User: What surface does the binder cover on this target, a DNA-packaging protein from Sporolactobacillus?

Target: MSEPNELMTLDELKTRLGITDDSQNDKLQIDLDDAVAEACDWCHRDFYDSDGNPAMPEPIKKGITLLIKIDQSADPADAAVISESIGGMSQTFSADPTARYGRVHALWKPYRKVRFV

Starting minibinder: QSFSLSNLSPSNYSQYFELVDRYFDQAPDGAEVLIPIDDFASQLGGSSPENVEKTKAVLNEYKKNDEKDESEYESDEQRVYKVVMKAIELILQ

Structure prediction before any mutation:
């Protein structure tokens, strides 16, 4: 990550998540910056208006919040599943990335950059 | 303009919006959603060369205007839906 994002604040994220304490701010800020970068890359847009002001739409922010919720639910059980499959095939490979984030991408999809060719 | 689509067959509208959704779904992650003007216009205009040309004109107009006036709050899907509605209005004339 080259620069801290200006598109969505930690306070906005905490409000959407219902978090009122400061015990996880450092982790949440890292997760937020990564999710913002992912949304911008996925949509092929930077979400600044023509004047250079931050202009991230609400559905993008909702998807960022959901992405972070999904990642927070990834627990030691997921890691344990991977450990148990050391000598065999892992079934999490085929379903995890696309299935887990389908609703996130549904929220972001309308904002994908379009070009008429 | 208002929702002139209320006067057209739902099957005609659904297939065009489904095609838009496919363009959005098929684009690789991190890539632009490419909408091929000739292909899209042929599907909207069907076997009518006049309707195909009307549709191409609308698509090319939106291409030019999109480069001049970008609003990051309006989704590009909404912009494409407006193009579809405009093309249908012209075809129904």
């Amino acid at each position: 990550m080259s620069e801290p994002n200006e598109l969505m604040t930690l306070d906005e994220l905490k409000t959407r998540l219902g978090i009122t304490d400061d015990s996880q701010n450092d982790k949440l800020q890292i997760d937020l910056d990564d999710a913002v970068a992912e949304a911008c890359d996925w949509c092929h847009r930077d979400f600044y208006d023509s004047d250079g002001n931050p202009a991230m739409p609400e559905p993008i922010k909702k998807g960022i919040t959901l992405l972070i919720k999904i990642d927070q639910s990834a627990d030691p059980a997921d890691a344990a599943v991977i450990s148990e499959s050391i000598g065999g095939m892992s079934q999490t490979f085929s379903a995890d990335p696309t299935a887990r984030y389908g609703r996130v991408h549904a929220l972001w999809k309308p904002y994908r950059k379009v070009r008429f060719v | 303009q208002s929702f002139s689509l209320s006067n057209l067959s739902p099957s005609n509208y659904s297939q065009y919006f489904e095609l838009v959704d496919r363009y959005f779904d098929q684009a690789p992650d991190g890539a632009e959603v490419l909408i091929p003007i000739d292909d899209f216009a042929s599907q909207l205009g069907g076997s009518s060369p006049e309707n195909v040309e009307k549709t191409k004109a609308v698509l090319n107009e939106y291409k030019k205007n999109d480069e001049k006036d970008e609003s990051e709050y309006e989704s590009d899907e909404q912009r494409v839906y407006k193009v579809v509605m405009k093309a249908i209005e012209l075809i129904l004339q």

Expert: It covers the target's C-terminal stretch, from Lys109 through the strand Val114 to Val117, plus a neighboring patch running from Trp42 to Pro57. All structures and outcomes here come from prediction, with nothing measured in an assay. Each step is compared with the parent, the best design so far.

User: What does L59E/E70R do? Binder Leu59 rests on target Phe116, and binder Glu70 forms a salt bridge with target Lys113.

Expert: Predicted binding is much weaker. Glu59 still meets Phe116, but Arg70 lies near target Arg45. Either a charge against the aromatic ring or repulsion between the arginines could be responsible.

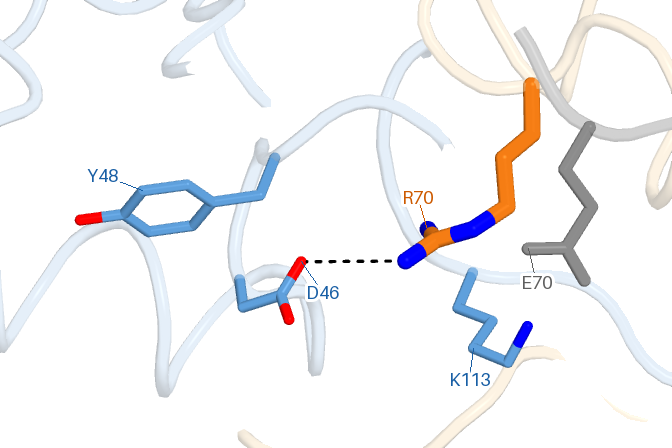
E70R with target Asp46, Tyr48 and Lys113; in close-ups the old side chain is gray, the new one orange and target residues blue. Dashes in these pictures mark polar contacts in a single prediction; a bond that most other predictions lack is treated as absent in the text.

User: And E32L? Binder Glu32 lies against target His44, Lys113 and Arg115, forming a salt bridge with the last.

Expert: The calculation disfavors it. Leucine touches the same residues but cannot pair with Arg115, which suggests that the charge matters.

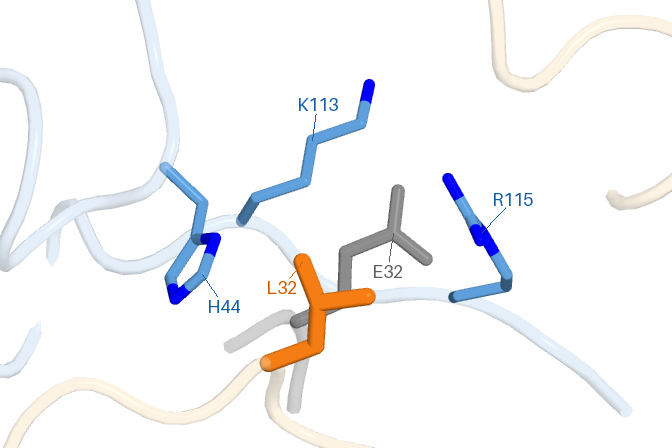
E32L with target His44, Lys113 and Arg115.

User: What if that glutamate gives way to a branched side chain, E32V?

Expert: This is expected to be a weaker binder. Valine keeps those neighbors and adds target Val114, but the extra contact apparently cannot replace the salt bridge.

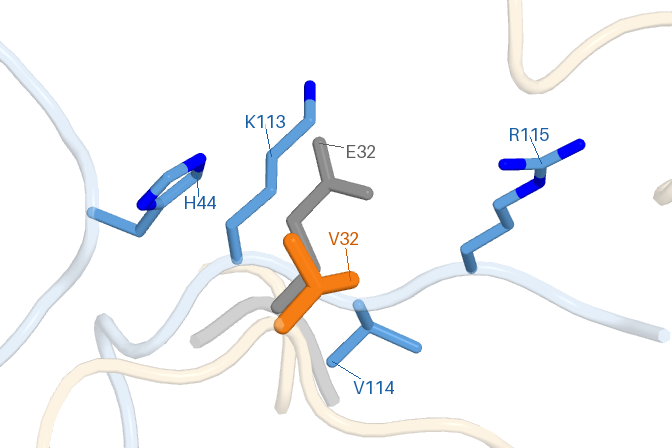
E32V with target His44, Lys113, Val114 and Arg115.

User: How about A27V? The backbone of binder Ala27 hydrogen-bonds to target Arg112.

Expert: Predicted binding weakens. Val27 only grazes Arg112, binder Phe24 leaves target Lys109 and Pro110, and binder Asp25 loses its salt bridge to Lys109. The bulkier residue probably shifts the loop and adjoining helix.

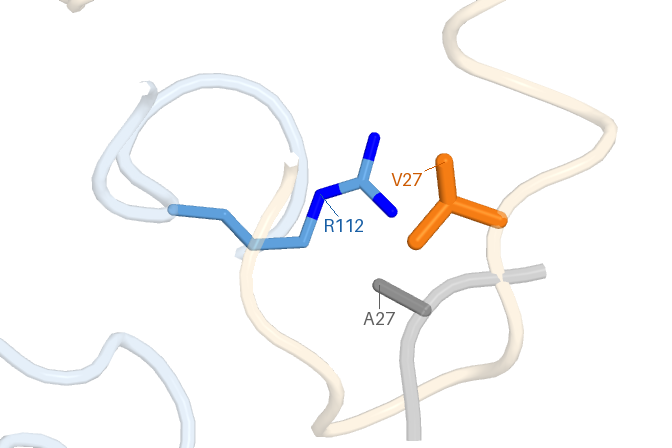
A27V with target Arg112.

User: Next is D21E/I37F. Binder Asp21 brushes target Lys109, while binder Ile37 sits against target Phe116 and Val117.

Expert: The pair is disfavored by the calculation. Glu21 has no lasting contact, and Phe37 hardly reaches either partner. The ring may fit poorly at the strand's end, though the substitutions are not separated.

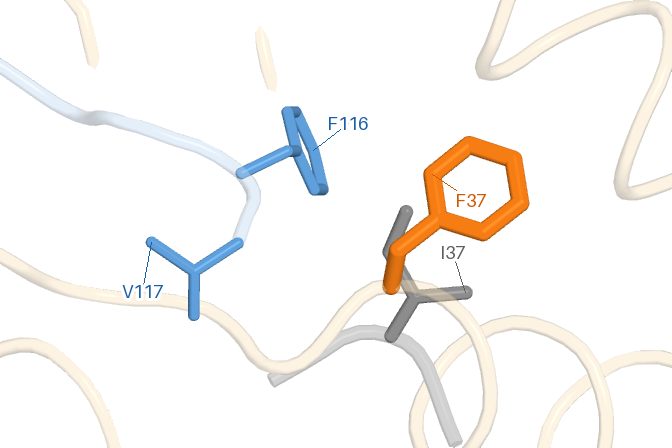
I37F with target Phe116 and Val117.

User: What about E72P/S75A? Binder Glu72 holds target Arg45 by a salt bridge and a backbone hydrogen bond; binder Ser75 touches target Pro110 and Tyr111.

Expert: Predicted binding is stronger, and this becomes the parent. Pro72 trades Arg45 for target Phe47, Tyr48, Asp49 and Ala55, while Ala75 keeps the serine's partners. Broader packing and a stiffer loop may help, but neither substitution can be credited alone.

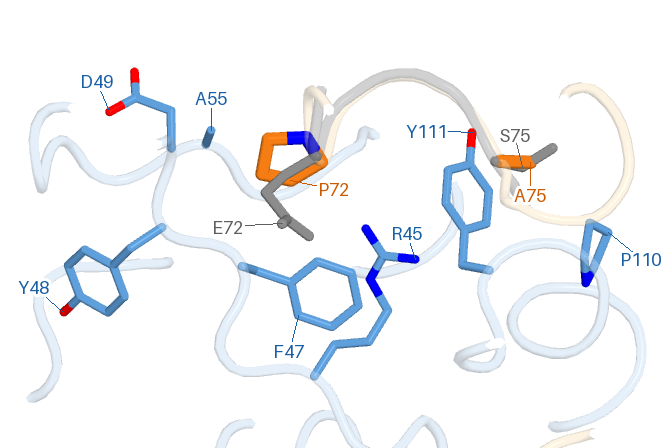
E72P/S75A with target Arg45, Phe47, Tyr48, Asp49, Ala55, Pro110 and Tyr111.

User: And K63Y/Y73I? Binder Lys63 leans on target Phe116, and binder Tyr73 covers target Ala55, Met56 and Pro57.

Expert: The calculation strongly disfavors it. Tyr63 stays on Phe116, but Ile73 touches only Ala55, which binder Pro72 no longer reaches. Thinner coverage of this patch may contribute, as may the tyrosine at 63.

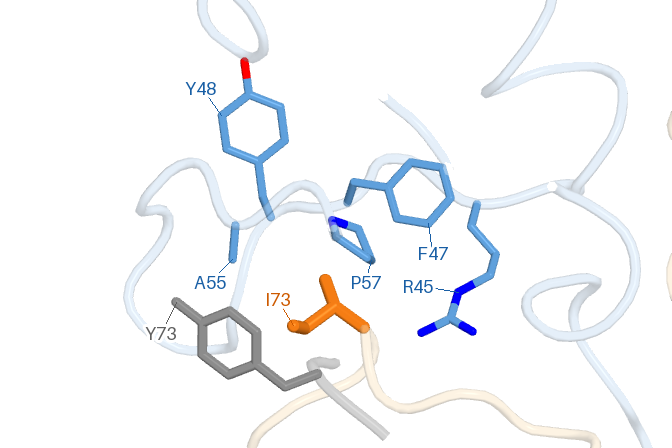
Y73I with target Arg45, Phe47, Tyr48, Ala55 and Pro57, the old binder laid onto the new pose.

User: How does D29S/E67Q fare? Binder Asp29 rests against target Trp42; binder Glu67 has no stable partner.

Expert: It is expected to bind more weakly. Ser29 hydrogen-bonds to Trp42, and Gln67 skims target Lys113 and Arg115. These contacts don't explain the result, though removing negative charge near a basic surface might.

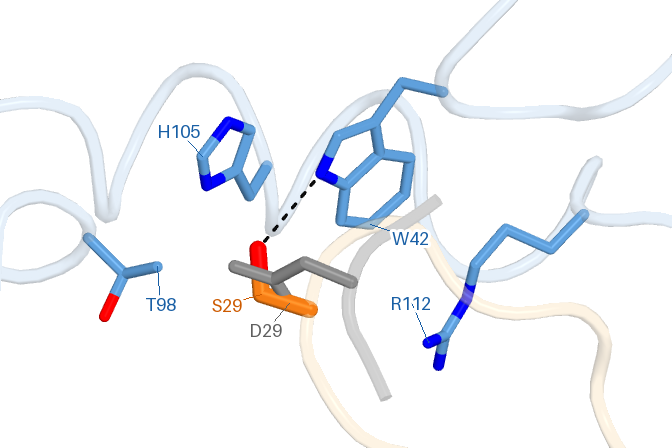
D29S with target Trp42, Thr98, His105 and Arg112.

User: Consider E32N/K63E, which replaces binder Glu32, the partner of target Arg115, and binder Lys63, on target Phe116.

Expert: Predicted binding is weaker. Asn32 touches target His44 and Arg115 without a salt bridge. Glu63 forms its own with Arg115 and hydrogen-bonds to the Phe116 backbone, so supplying the charge from there seems not to compensate.

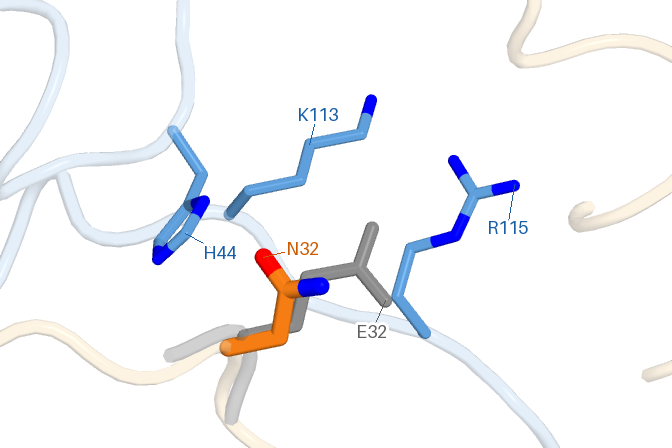
E32N with target His44, Lys113 and Arg115.

User: What of I37M/P72Q? Binder Ile37 contacts target Phe116 and Val117, with a backbone bond to the latter. Binder Pro72 lies on target Phe47, Tyr48, Asp49 and Ala55.

Expert: A much weaker binder is expected. Met37 preserves its contacts, whereas Gln72 keeps only Phe47 and adds a backbone bond to target Arg45. Lost proline packing is a plausible cause, although methionine may share the blame.

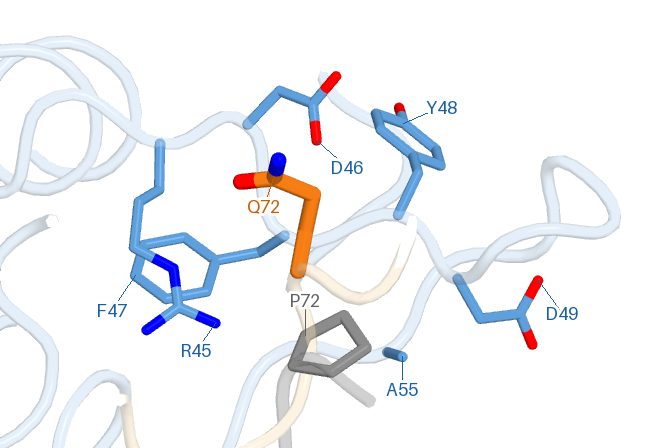
P72Q with target Arg45, Asp46, Phe47, Tyr48, Asp49 and Ala55.

User: And F24V? Binder Phe24 spans target Lys109, Pro110, Arg112 and Val114, and its backbone bonds to Arg112.

Expert: It is disfavored by the calculation. Val24 makes only glancing contact with Lys109 and Arg112, and binder Asp76 loses its salt bridge to target Arg45. Valine is probably too small to fill this space.

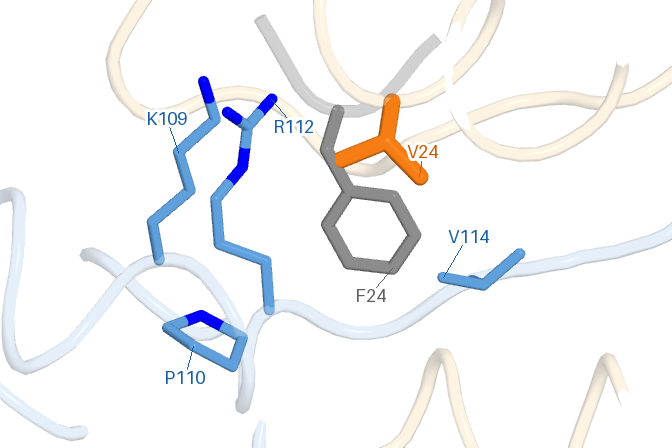
F24V with target Lys109, Pro110, Arg112 and Val114.

User: Does P28V matter? Binder Pro28 makes a backbone hydrogen bond to target Arg112.

Expert: Predicted binding is essentially unchanged, and the parent stays. Val28 makes the same bond, which apparently needs no proline ring.

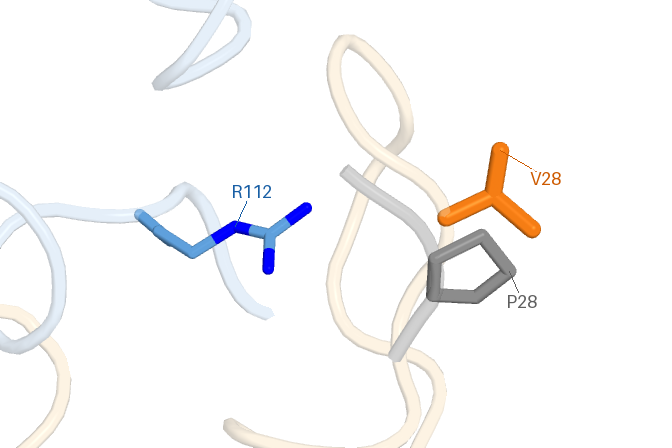
P28V with target Arg112.

User: What about E32Q/I37Y, changing binder Glu32 at target Arg115 and binder Ile37 at target Phe116 and Val117?

Expert: Predicted binding is far weaker. Gln32 gains a backbone bond to target His44 but lacks the salt bridge. Tyr37 keeps its backbone bond to Val117 yet loses the packing, and binder Phe24 and Asp25 leave target Lys109. The losses may compound.

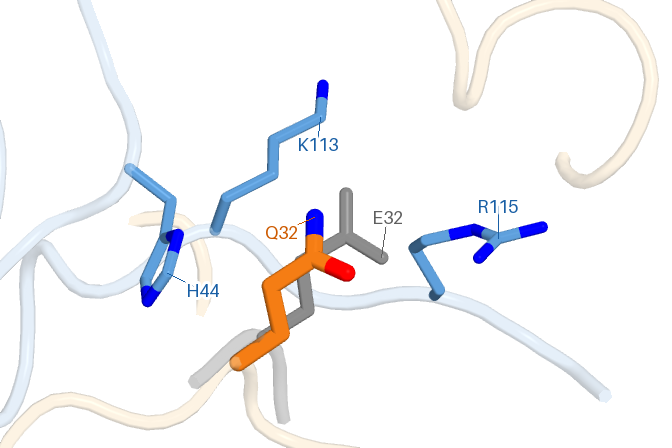
E32Q with target His44, Lys113 and Arg115.

User: How about E77D? Binder Glu77 touches target Pro110, and their backbones share a hydrogen bond.

Expert: The calculation disfavors it. Asp77 retains both interactions, although binder Tyr73 slips off target Met56. The local contacts offer no clear explanation.

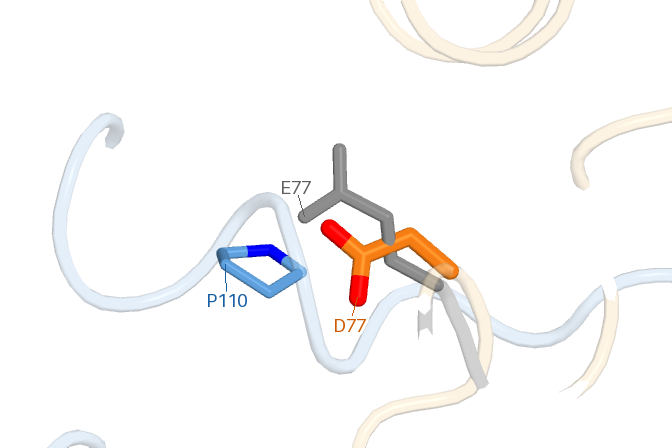
E77D with target Pro110.

User: Next, D29P/Y73L. Binder Asp29 lies on target Trp42, and binder Tyr73 on target Ala55, Met56 and Pro57.

Expert: This is expected to be a stronger binder and is carried forward. Pro29 lightly touches Trp42 and target Arg112. Leu73 holds Ala55 and Pro57, the latter of which isoleucine misses. Proline may steady its loop, or leucine may fit better; their effects are not separated.

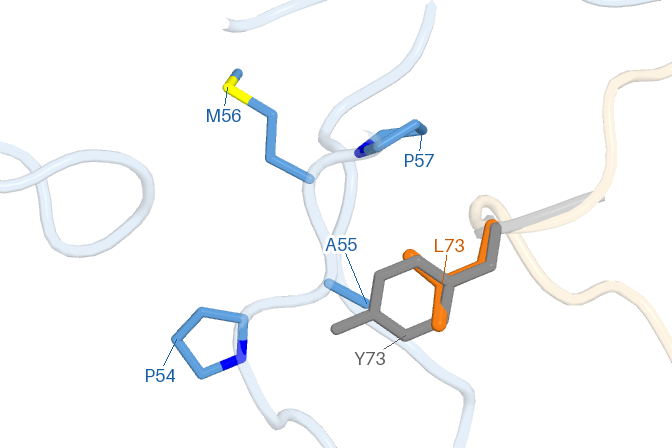
Y73L with target Pro54, Ala55, Met56 and Pro57.

User: And G30L/E77L? The backbone of binder Gly30 bonds to target Trp42 and His44, while binder Glu77 sits on target Pro110.

Expert: It is heavily disfavored by the calculation. The binder has no reliable predicted placement, so new contacts cannot be read. The loop may need glycine's small size and flexibility, but Leu77 could also be responsible.

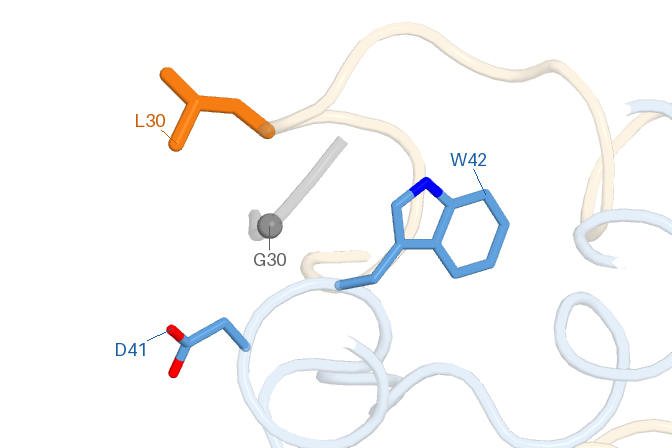
G30L with target Asp41 and Trp42, the variant laid onto the earlier design's pose.

User: What does E32S/K63Y give? Binder Glu32 still contacts target His44, Lys113 and Arg115, and binder Lys63 target Phe116.

Expert: Weaker predicted binding. Ser32 touches only Arg115, with no salt bridge, and Tyr63 remains on Phe116. That fits a need for an acid at 32, though the tyrosine's effect is unresolved.

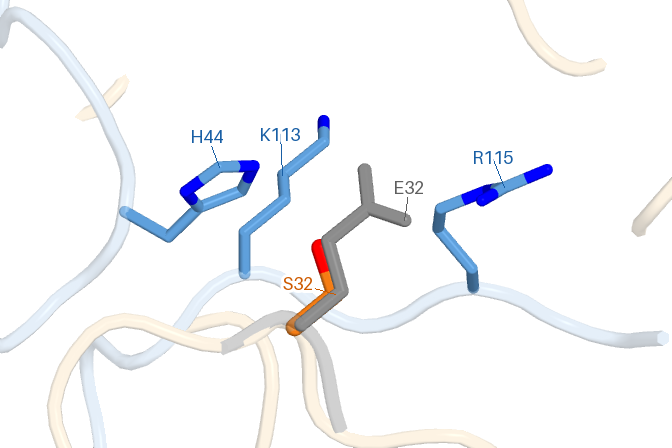
E32S with target His44, Lys113 and Arg115.

User: What about reversing the charge of binder Glu77, against target Pro110, with E77R?

Expert: The calculation favors it, making it the new parent. Arg77 keeps the packing and backbone bond with Pro110. Since glutamate and aspartate make those too, the contacts don't explain the gain.

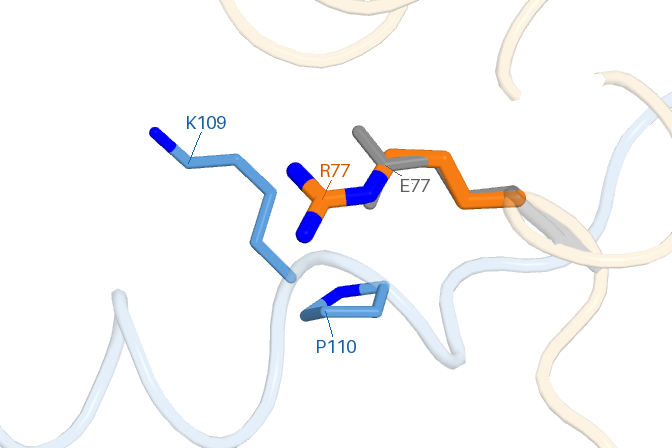
E77R with target Lys109 and Pro110.

User: And E32D, shortening the binder glutamate that pairs with target Arg115?

Expert: Predicted binding is about the same, so the parent stays. Asp32 keeps the salt bridge and hydrogen-bonds to target His44, while binder Gly30 loses its bond to His44. Charge appears to matter more than length here.

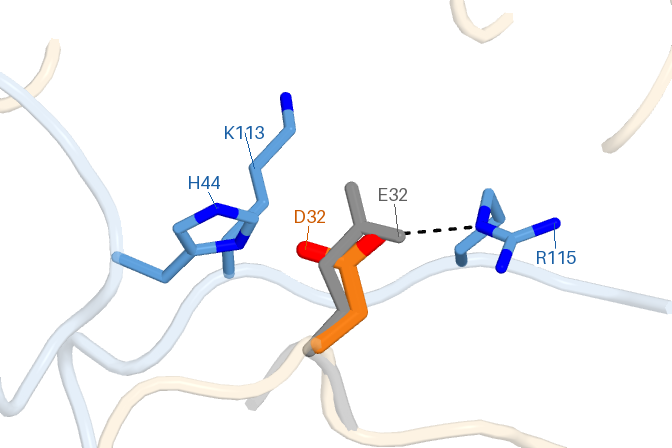
E32D with target His44, Lys113 and Arg115.

User: Which design is best overall?

Expert: The one carrying D29P/E72P/Y73L/S75A/E77R. It is expected to be a much stronger binder than the start, and its interface is predicted with confidence.

Final minibinder: QSFSLSNLSPSNYSQYFELVDRYFDQAPPGAEVLIPIDDFASQLGGSSPENVEKTKAVLNEYKKNDEKDESPLEADRQRVYKVVMKAIELILQ

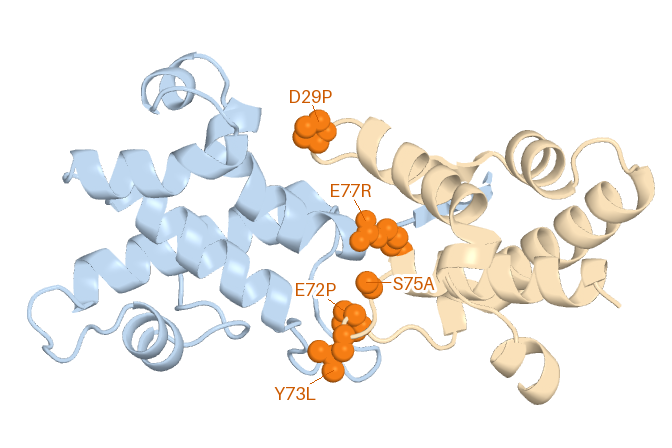
The final complex, with the target pale blue, the binder pale orange and side chains that differ from the start as orange spheres.

User: So what does this target want from a binder?

Expert: The predictions favor a binder strand, Val33 to Ile35, paired backbone to backbone with target Lys113 to Val117. Target Phe116 is surrounded by binder Ile35, Ile37, Phe40, Leu59, Tyr62, Lys63 and Val80. Binder position 32 prefers an acid for target Arg115, and 24 a large hydrophobic side chain beside target Pro110 and Val114.

In the binder loop facing target Trp42 and Arg112, the favored design has Ala27, Pro29 and Gly30, while 28 tolerates valine. Binder Pro72 and Leu73 cover the patch around target Ala55, and Ala75, Asp76 and Arg77 meet target Pro110. Of the adopted substitutions, only E77R is favored in isolation.

The predictions argue against an uncharged residue at binder 32, valine at 24 or 27, and aspartate at 77. Aromatics at 37, glutamate at 59, tyrosine or glutamate at 63, arginine at 70, glutamine at 72, isoleucine at 73 and leucine at 30 or 77 also warrant caution, though each appears only within a disfavored pair.